# Fitting a minibinder to a prolyl-tRNA synthetase associated domain

A surface that mixes exposed hydrophobic side chains, open backbone and charged groups poses a chemical problem: a binder must cover the greasy parts without stranding the polar ones. This site, on a prolyl-tRNA synthetase associated domain-containing protein from Priestia megaterium, had all three. Every structure and effect on binding described here was computed, and none was measured.

Target sequence: MFSISEVYTIAPKKFSTSLQQGTYLALQQLNISFQRVDTDEAITMDDCTLINKRLNMKMVKTLFLCNRQQSSFYLFITKGDKPFRSKDFSSALNIARVSFAPEELMKEMLGTKIGAATVFSALLDKNNNVEIVFDKDVMSEEWYGCSDGTTTGYMKIKTEQIINDFLPYTNHKVSIIEV

Starting minibinder, 64 residues: SEEKIKEGVYRSTYFVYMIDDDDDAKDFIRKFFVPSSGLSKEEQEEATDRILKGAKEEIEEYRQ

The two are predicted to dock like this:
Amino acid sequence: MFSISEVYTIAPKKFSTSLQQGTYLALQQLNISFQRVDTDEAITMDDCTLINKRLNMKMVKTLFLCNRQQSSFYLFITKGDKPFRSKDFSSALNIARVSFAPEELMKEMLGTKIGAATVFSALLDKNNNVEIVFDKDVMSEEWYGCSDGTTTGYMKIKTEQIINDFLPYTNHKVSIIEV
Amino acid sequence: SEEKIKEGVYRSTYFVYMIDDDDDAKDFIRKFFVPSSGLSKEEQEEATDRILKGAKEEIEEYRQ
């Protein structure tokens, strides 16, 4: 049976990855409030539905994309219930068609793995090699639901604080597209 | 192997649900759920196709 904790408003006592730890330290430094849960490893659509229900949120979809040469990288944040089409993403940015970046680069560049992609990886992108791209529909949501960088920790934060406080703290600008 | 295909379906179904293009879904499955070594190119493509098919079947069952 898939287990989900009570809702907490304080950081975990132990961290499983350095990205997870960096995430909570940055939120503390920026005085950004959150609600979060600890979970079993989330794998299925039902697992994600239960997490969304516990936090009363709709988790965003976060995709790590690149060009064919693996010289341009994008972290695309869109609504969890919107289907992804690489053609639409590439057309909206007026670039050659992207594909999914390989797992090795997700680990190396973002400090995480598939299923745990998160905007908080911007903390690791010191040289701004990754362009942060938001679906306009995410920008209009009051609440931002996401992974904390793991497949066992999920959180809800005000969208405006992700955009106005967190991303500038990492020196990342926000690109906004309609898809 | 049948067990590897079944595991690939289980782990990939959520991601396939969120992708609206078969070529994008195959790109994802090939990169994350099919080994690039130990299989011929034909075997890799067959595994990719079988995983995609299984994931779509799970999605259809979920939607009921």

The binder's first helix lay against target I43 to C48 and reached target I114. The following loop passed target K61 and P83 to R85, the second helix covered target F100 and I114, and the third touched target M45. This design was the first running best.

## The loop and its flanking helices

When M to H at position 18 and F to N at position 32 were modeled, the complex was about as stable as before, and neither was kept. Binder H18 added a hydrogen bond to the backbone of target G80, while the smaller N32 gave up target P102 and E103 and retained only I114. A gain may have offset a loss.

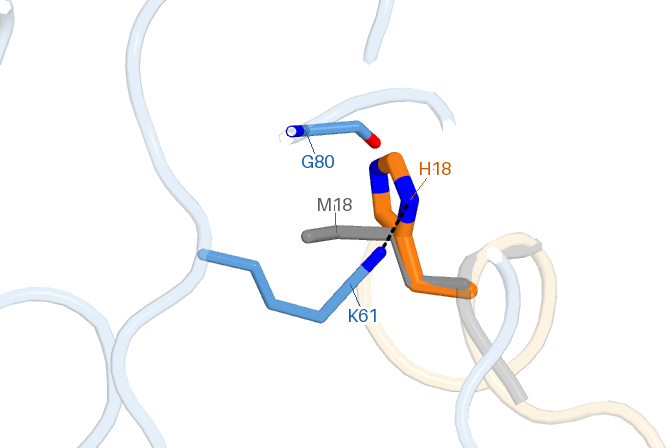
M to H at position 18 near target K61 and G80, with the old side chain gray, the new one orange and target residues blue. Dashes in these pictures mark polar contacts in a single prediction; the text counts only contacts that most of the models share.

After T to E at position 13, F to L at 15, D to N at 27 and Y to K at 62, the binder showed a large predicted loss in affinity. It could not be placed reliably, so blame could not be assigned. The original F15 had rested on target I114 and G115, Y62 had covered target M45, and D27 had bonded to the backbone of target F100.

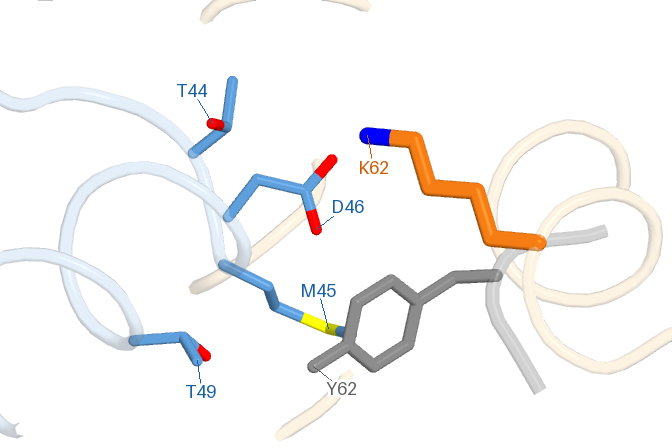
Y to K at position 62, with target T44, M45, D46 and T49.

Judged against the running best, the variant with M to L at position 18, F to L at 32, T to V at 48 and E to K at 61 had a looser modeled hold. Binder L18 preserved the methionine's contacts, and binder positions 48 and 61 stayed clear of the target. However, L32 lost target P102 and E103, and binder F33 left target I114, so thinner hydrophobic cover was a possible cause.

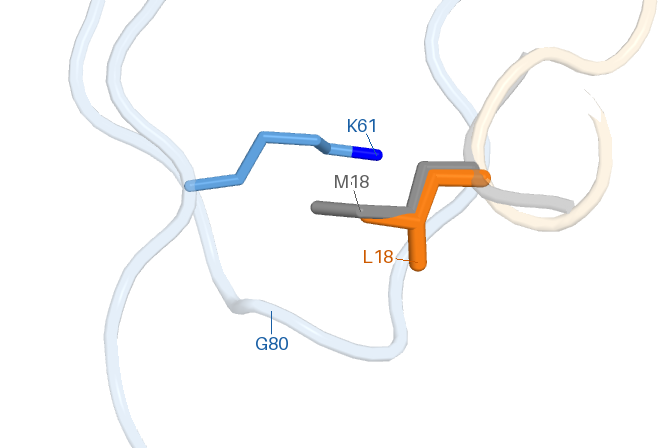
M to L at position 18, with target K61 and G80.

## Around target M45 and F100

In the predictions, I to Y at position 59 appeared to compromise binding. The isoleucine in the third helix had only grazed target M45, whereas the tyrosine packed against it. That added contact did not explain the loss.

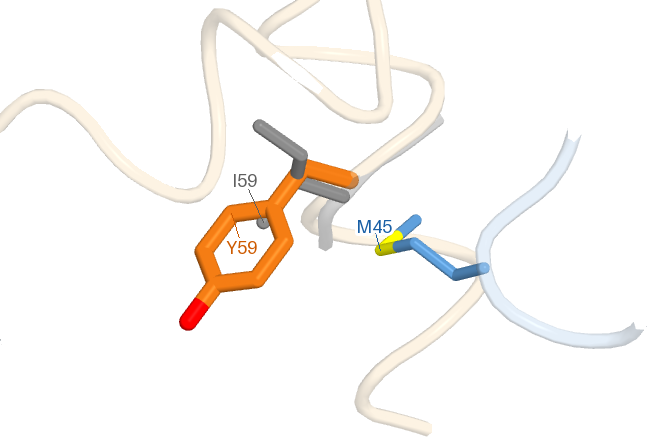
I to Y at position 59, with target M45.

For the complex, F to W at position 28 was a predicted affinity-reducing change. Both side chains sat on target F100 and I114. The larger indole found no new partner and may have fitted the space less well.

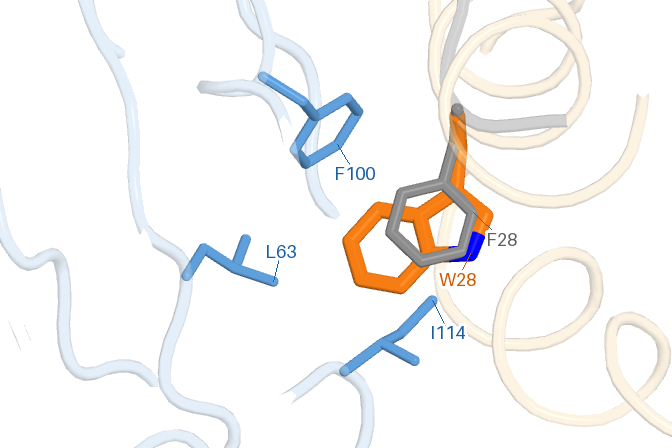
F to W at position 28, with target L63, F100 and I114.

## The loop and the second helix

When M to K at position 18 was modeled, the complex was strongly destabilized, and no dependable pose emerged. The methionine had lain against target K61, so repulsion between two lysines was a plausible reason.

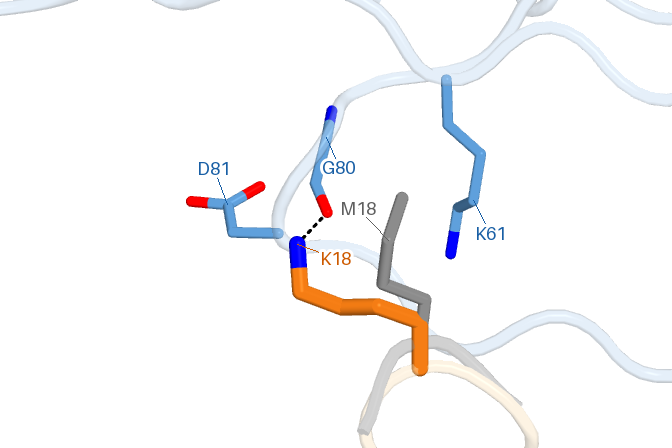
M to K at position 18, with target K61, G80 and D81.

After Y to M at position 17, M to Y at 18, D to F at 20 and D to E at 23, computed affinity fell far below the running best. The binder's placement was again uncertain. Removing the salt bridge from binder D20 to target R85 while putting two aromatic rings into the loop may have disrupted it, though no substitution was isolated.

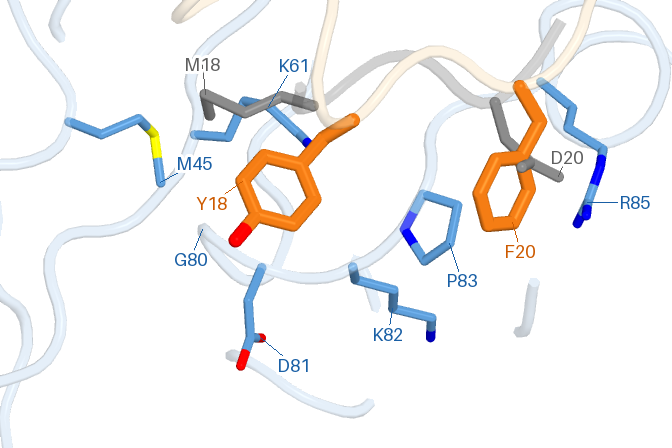
M to Y at position 18 and D to F at 20, with target M45, K61, G80 to P83 and R85.

Against the running best, the variant with D to Q at position 20 and F to Y at 32 had a firmer predicted hold, and it became the new running best. Binder Y32 remained on target E103 and I114, traded P102 for F100, and hydrogen-bonded to the backbone of A101. Binder Q20 retained only target P83, and the loop lost its backbone bonds to target F84 and its salt bridges to R85 and R97. Tyrosine's pairing of a ring with a hydroxyl seemed the likelier benefit, but the two substitutions were not separated.

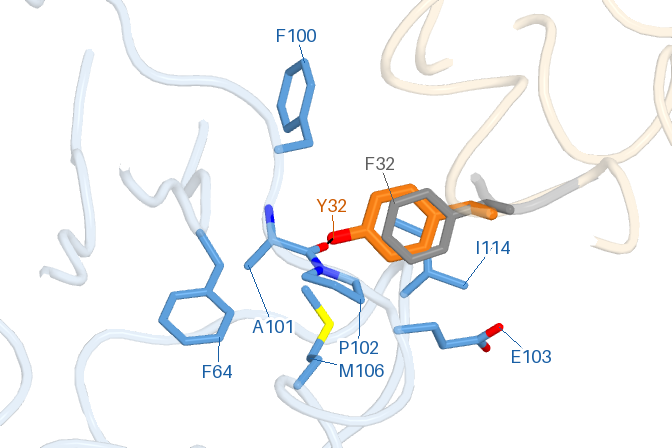
F to Y at position 32, with target F64, F100 to E103, M106 and I114.

By computation, Q to E at position 20 with F to E at 28 appeared to compromise binding severely. Binder E20 restored a salt bridge to target R85, but E28 lost target I114, and binder R11 lost its salt bridge to target E41. Placing a carboxylate on the hydrophobic patch probably cost more than the loop regained.

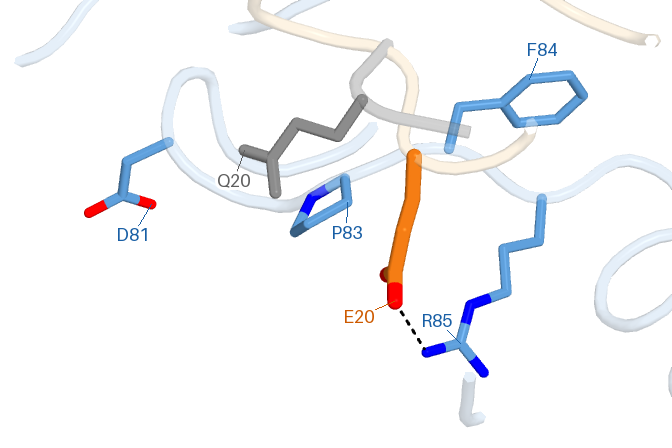
Q to E at position 20, with target D81, P83, F84 and R85.

## The first helix

For the complex, Y to K at position 14 was a predicted affinity-enhancing change, and it was carried forward. The tyrosine had packed on target T44, M45 and C48. The lysine lay along target I43, T44 and M45 and hydrogen-bonded to the backbone of A42, suggesting that a flexible chain with a donor at its tip suited this stretch. Binder M18 also recovered its backbone bond to target F84.

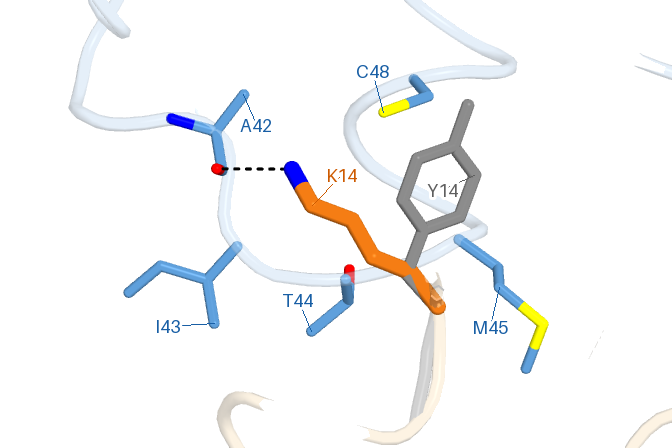
Y to K at position 14, with target A42 to M45 and C48.

When F to H at position 15 and E to A at 61 were modeled, the complex was destabilized. Binder H15 held on to target I114 but lost G115. Binder position 61 made no lasting contact either way, although an indirect effect remained possible.

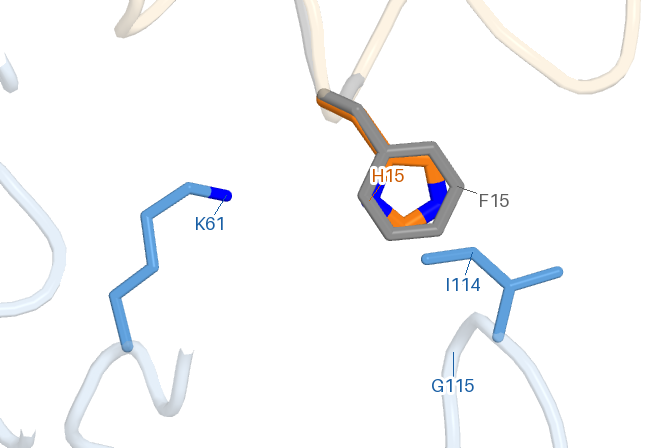
F to H at position 15, with target K61, I114 and G115.

After F to L at position 15, the binder showed a large predicted loss in affinity. Like histidine, leucine touched target I114 and missed G115, and new contacts elsewhere did not compensate. A flat ring may have suited this spot better than a branched chain, but the contacts did not account for the size of the drop.

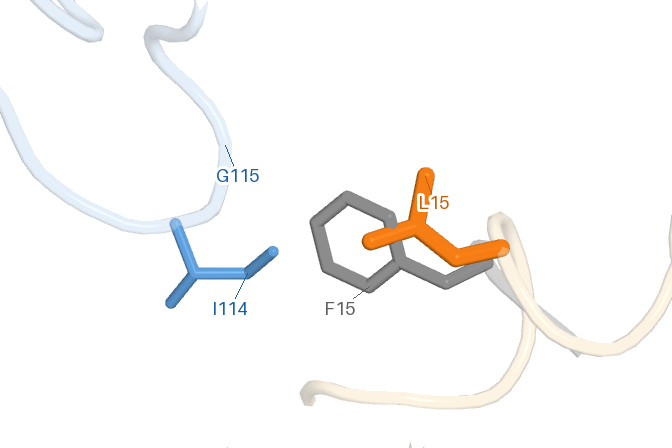
F to L at position 15, with target I114 and G115.

## The loop and neighboring positions

Judged against the running best, the variant with Q to E at position 20 had a modeled hold neither firmer nor looser, and it was not kept. Both residues packed on target P83 and R85 and made a backbone bond to F84, with no salt bridge. This pointed to binder E28 as the earlier liability, although the background now included K14.

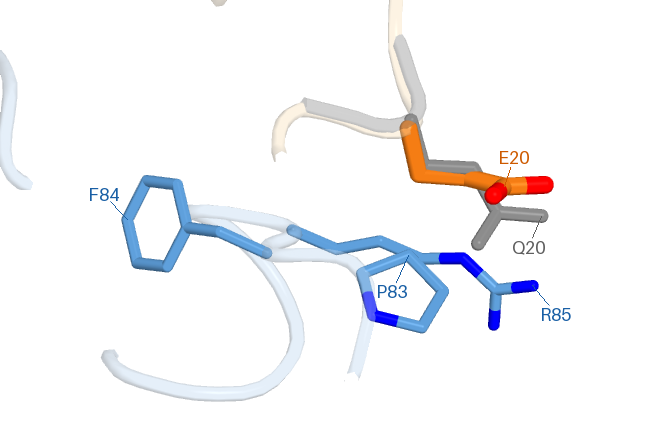
Q to E at position 20, with target P83, F84 and R85.

In the predictions, M to E at position 18, Q to E at 20, F to L at 28 and S to K at 37 together appeared to boost binding, and all four entered the running best. Binder positions 18, 20 and 28 kept their partners, K37 stayed off the target, and binder F33 returned to target I114. An acid near target K61 may have been favorable, and leucine may have left room for F33, but neither idea was tested alone.

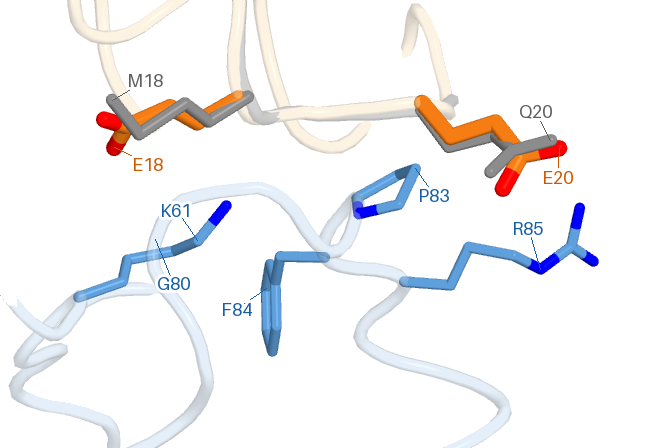
M to E at position 18 and Q to E at 20, with target K61, G80 and P83 to R85.

For the complex, F to H at position 15, Y to A at 17, E to P at 20 and G to L at 54 made a predicted affinity-enhancing set, and all were carried forward. Binder H15 lost target G115, A17 nearly let go of target M45, and P20 stayed on target P83 and R85 without the backbone bond to F84. Meanwhile, binder E18 reached target D81, Y32 bonded to the backbone of target P102, and Y62 met target D46. Proline may have stiffened the loop, and L54, which did not contact the target, may have steadied the third helix. H15 had appeared earlier in a weaker variant, so its own contribution remained unclear.

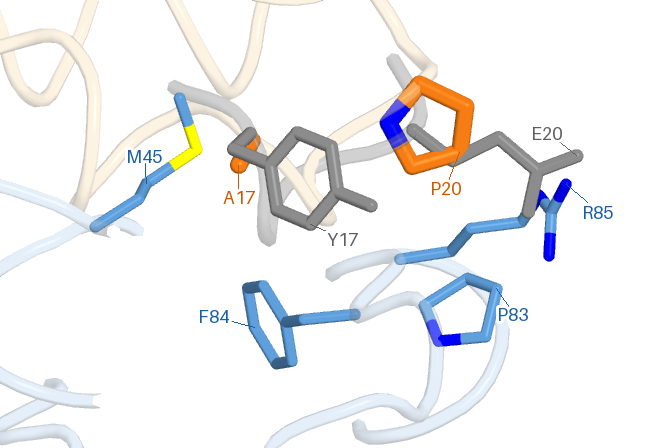
E to P at position 20 and Y to A at 17, with target M45 and P83 to R85.

When Y to M at position 10 was modeled, the complex was essentially unaffected, and the tyrosine stayed. Methionine kept target I43 and lost T44, suggesting that the latter contact mattered little.

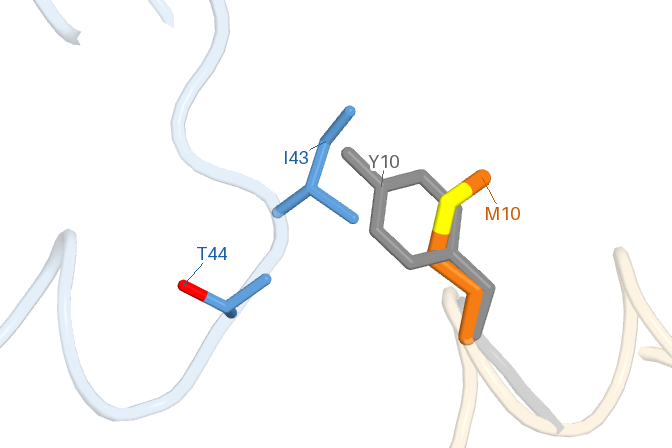
Y to M at position 10, with target I43 and T44.

## The whole interface

The best design overall was the variant that introduced H15, A17, P20 and L54. Its interface was confidently modeled, and its predicted binding was far better than at the start.

Final sequence: SEEKIKEGVYRSTKHVAEIPDDDDAKDLIRKYFVPSKGLSKEEQEEATDRILKLAKEEIEEYRQ

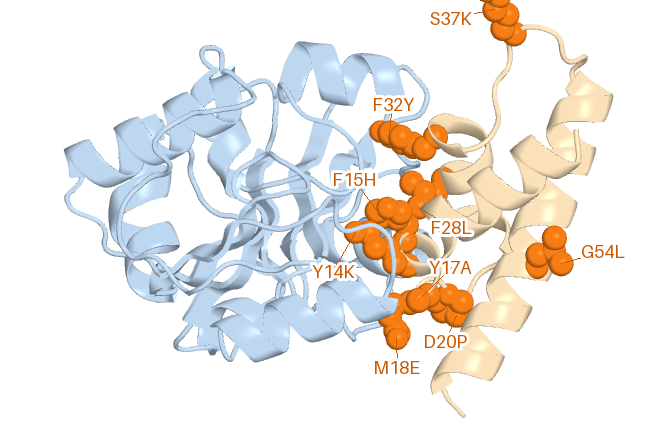
The final complex, with the target pale blue, the binder pale orange and side chains that differ from the start as orange spheres.

The predictions favored hydrophobic cover over target F100 and I114, supplied by binder I19, L28, Y32 and F33, together with hydrogen bonds to exposed target backbone. Lysine at binder position 14 and tyrosine at 32 each combined packing with such a bond. Position 15 did best with a ring, and the loop accommodated an acid at 18 and proline at 20.

Several polar contacts persisted, though none was tested alone: binder R11 with target E41, D21 and D24 with target R97, D24 with target S86, and D27 and K31 with the backbone of target F100. Binder Y62 covered target M45 and bonded to target D46 and T49.

The predictions argued against lysine at binder position 18, leucine at 15, tyrosine at 59, and tryptophan or, probably, an acid at 28.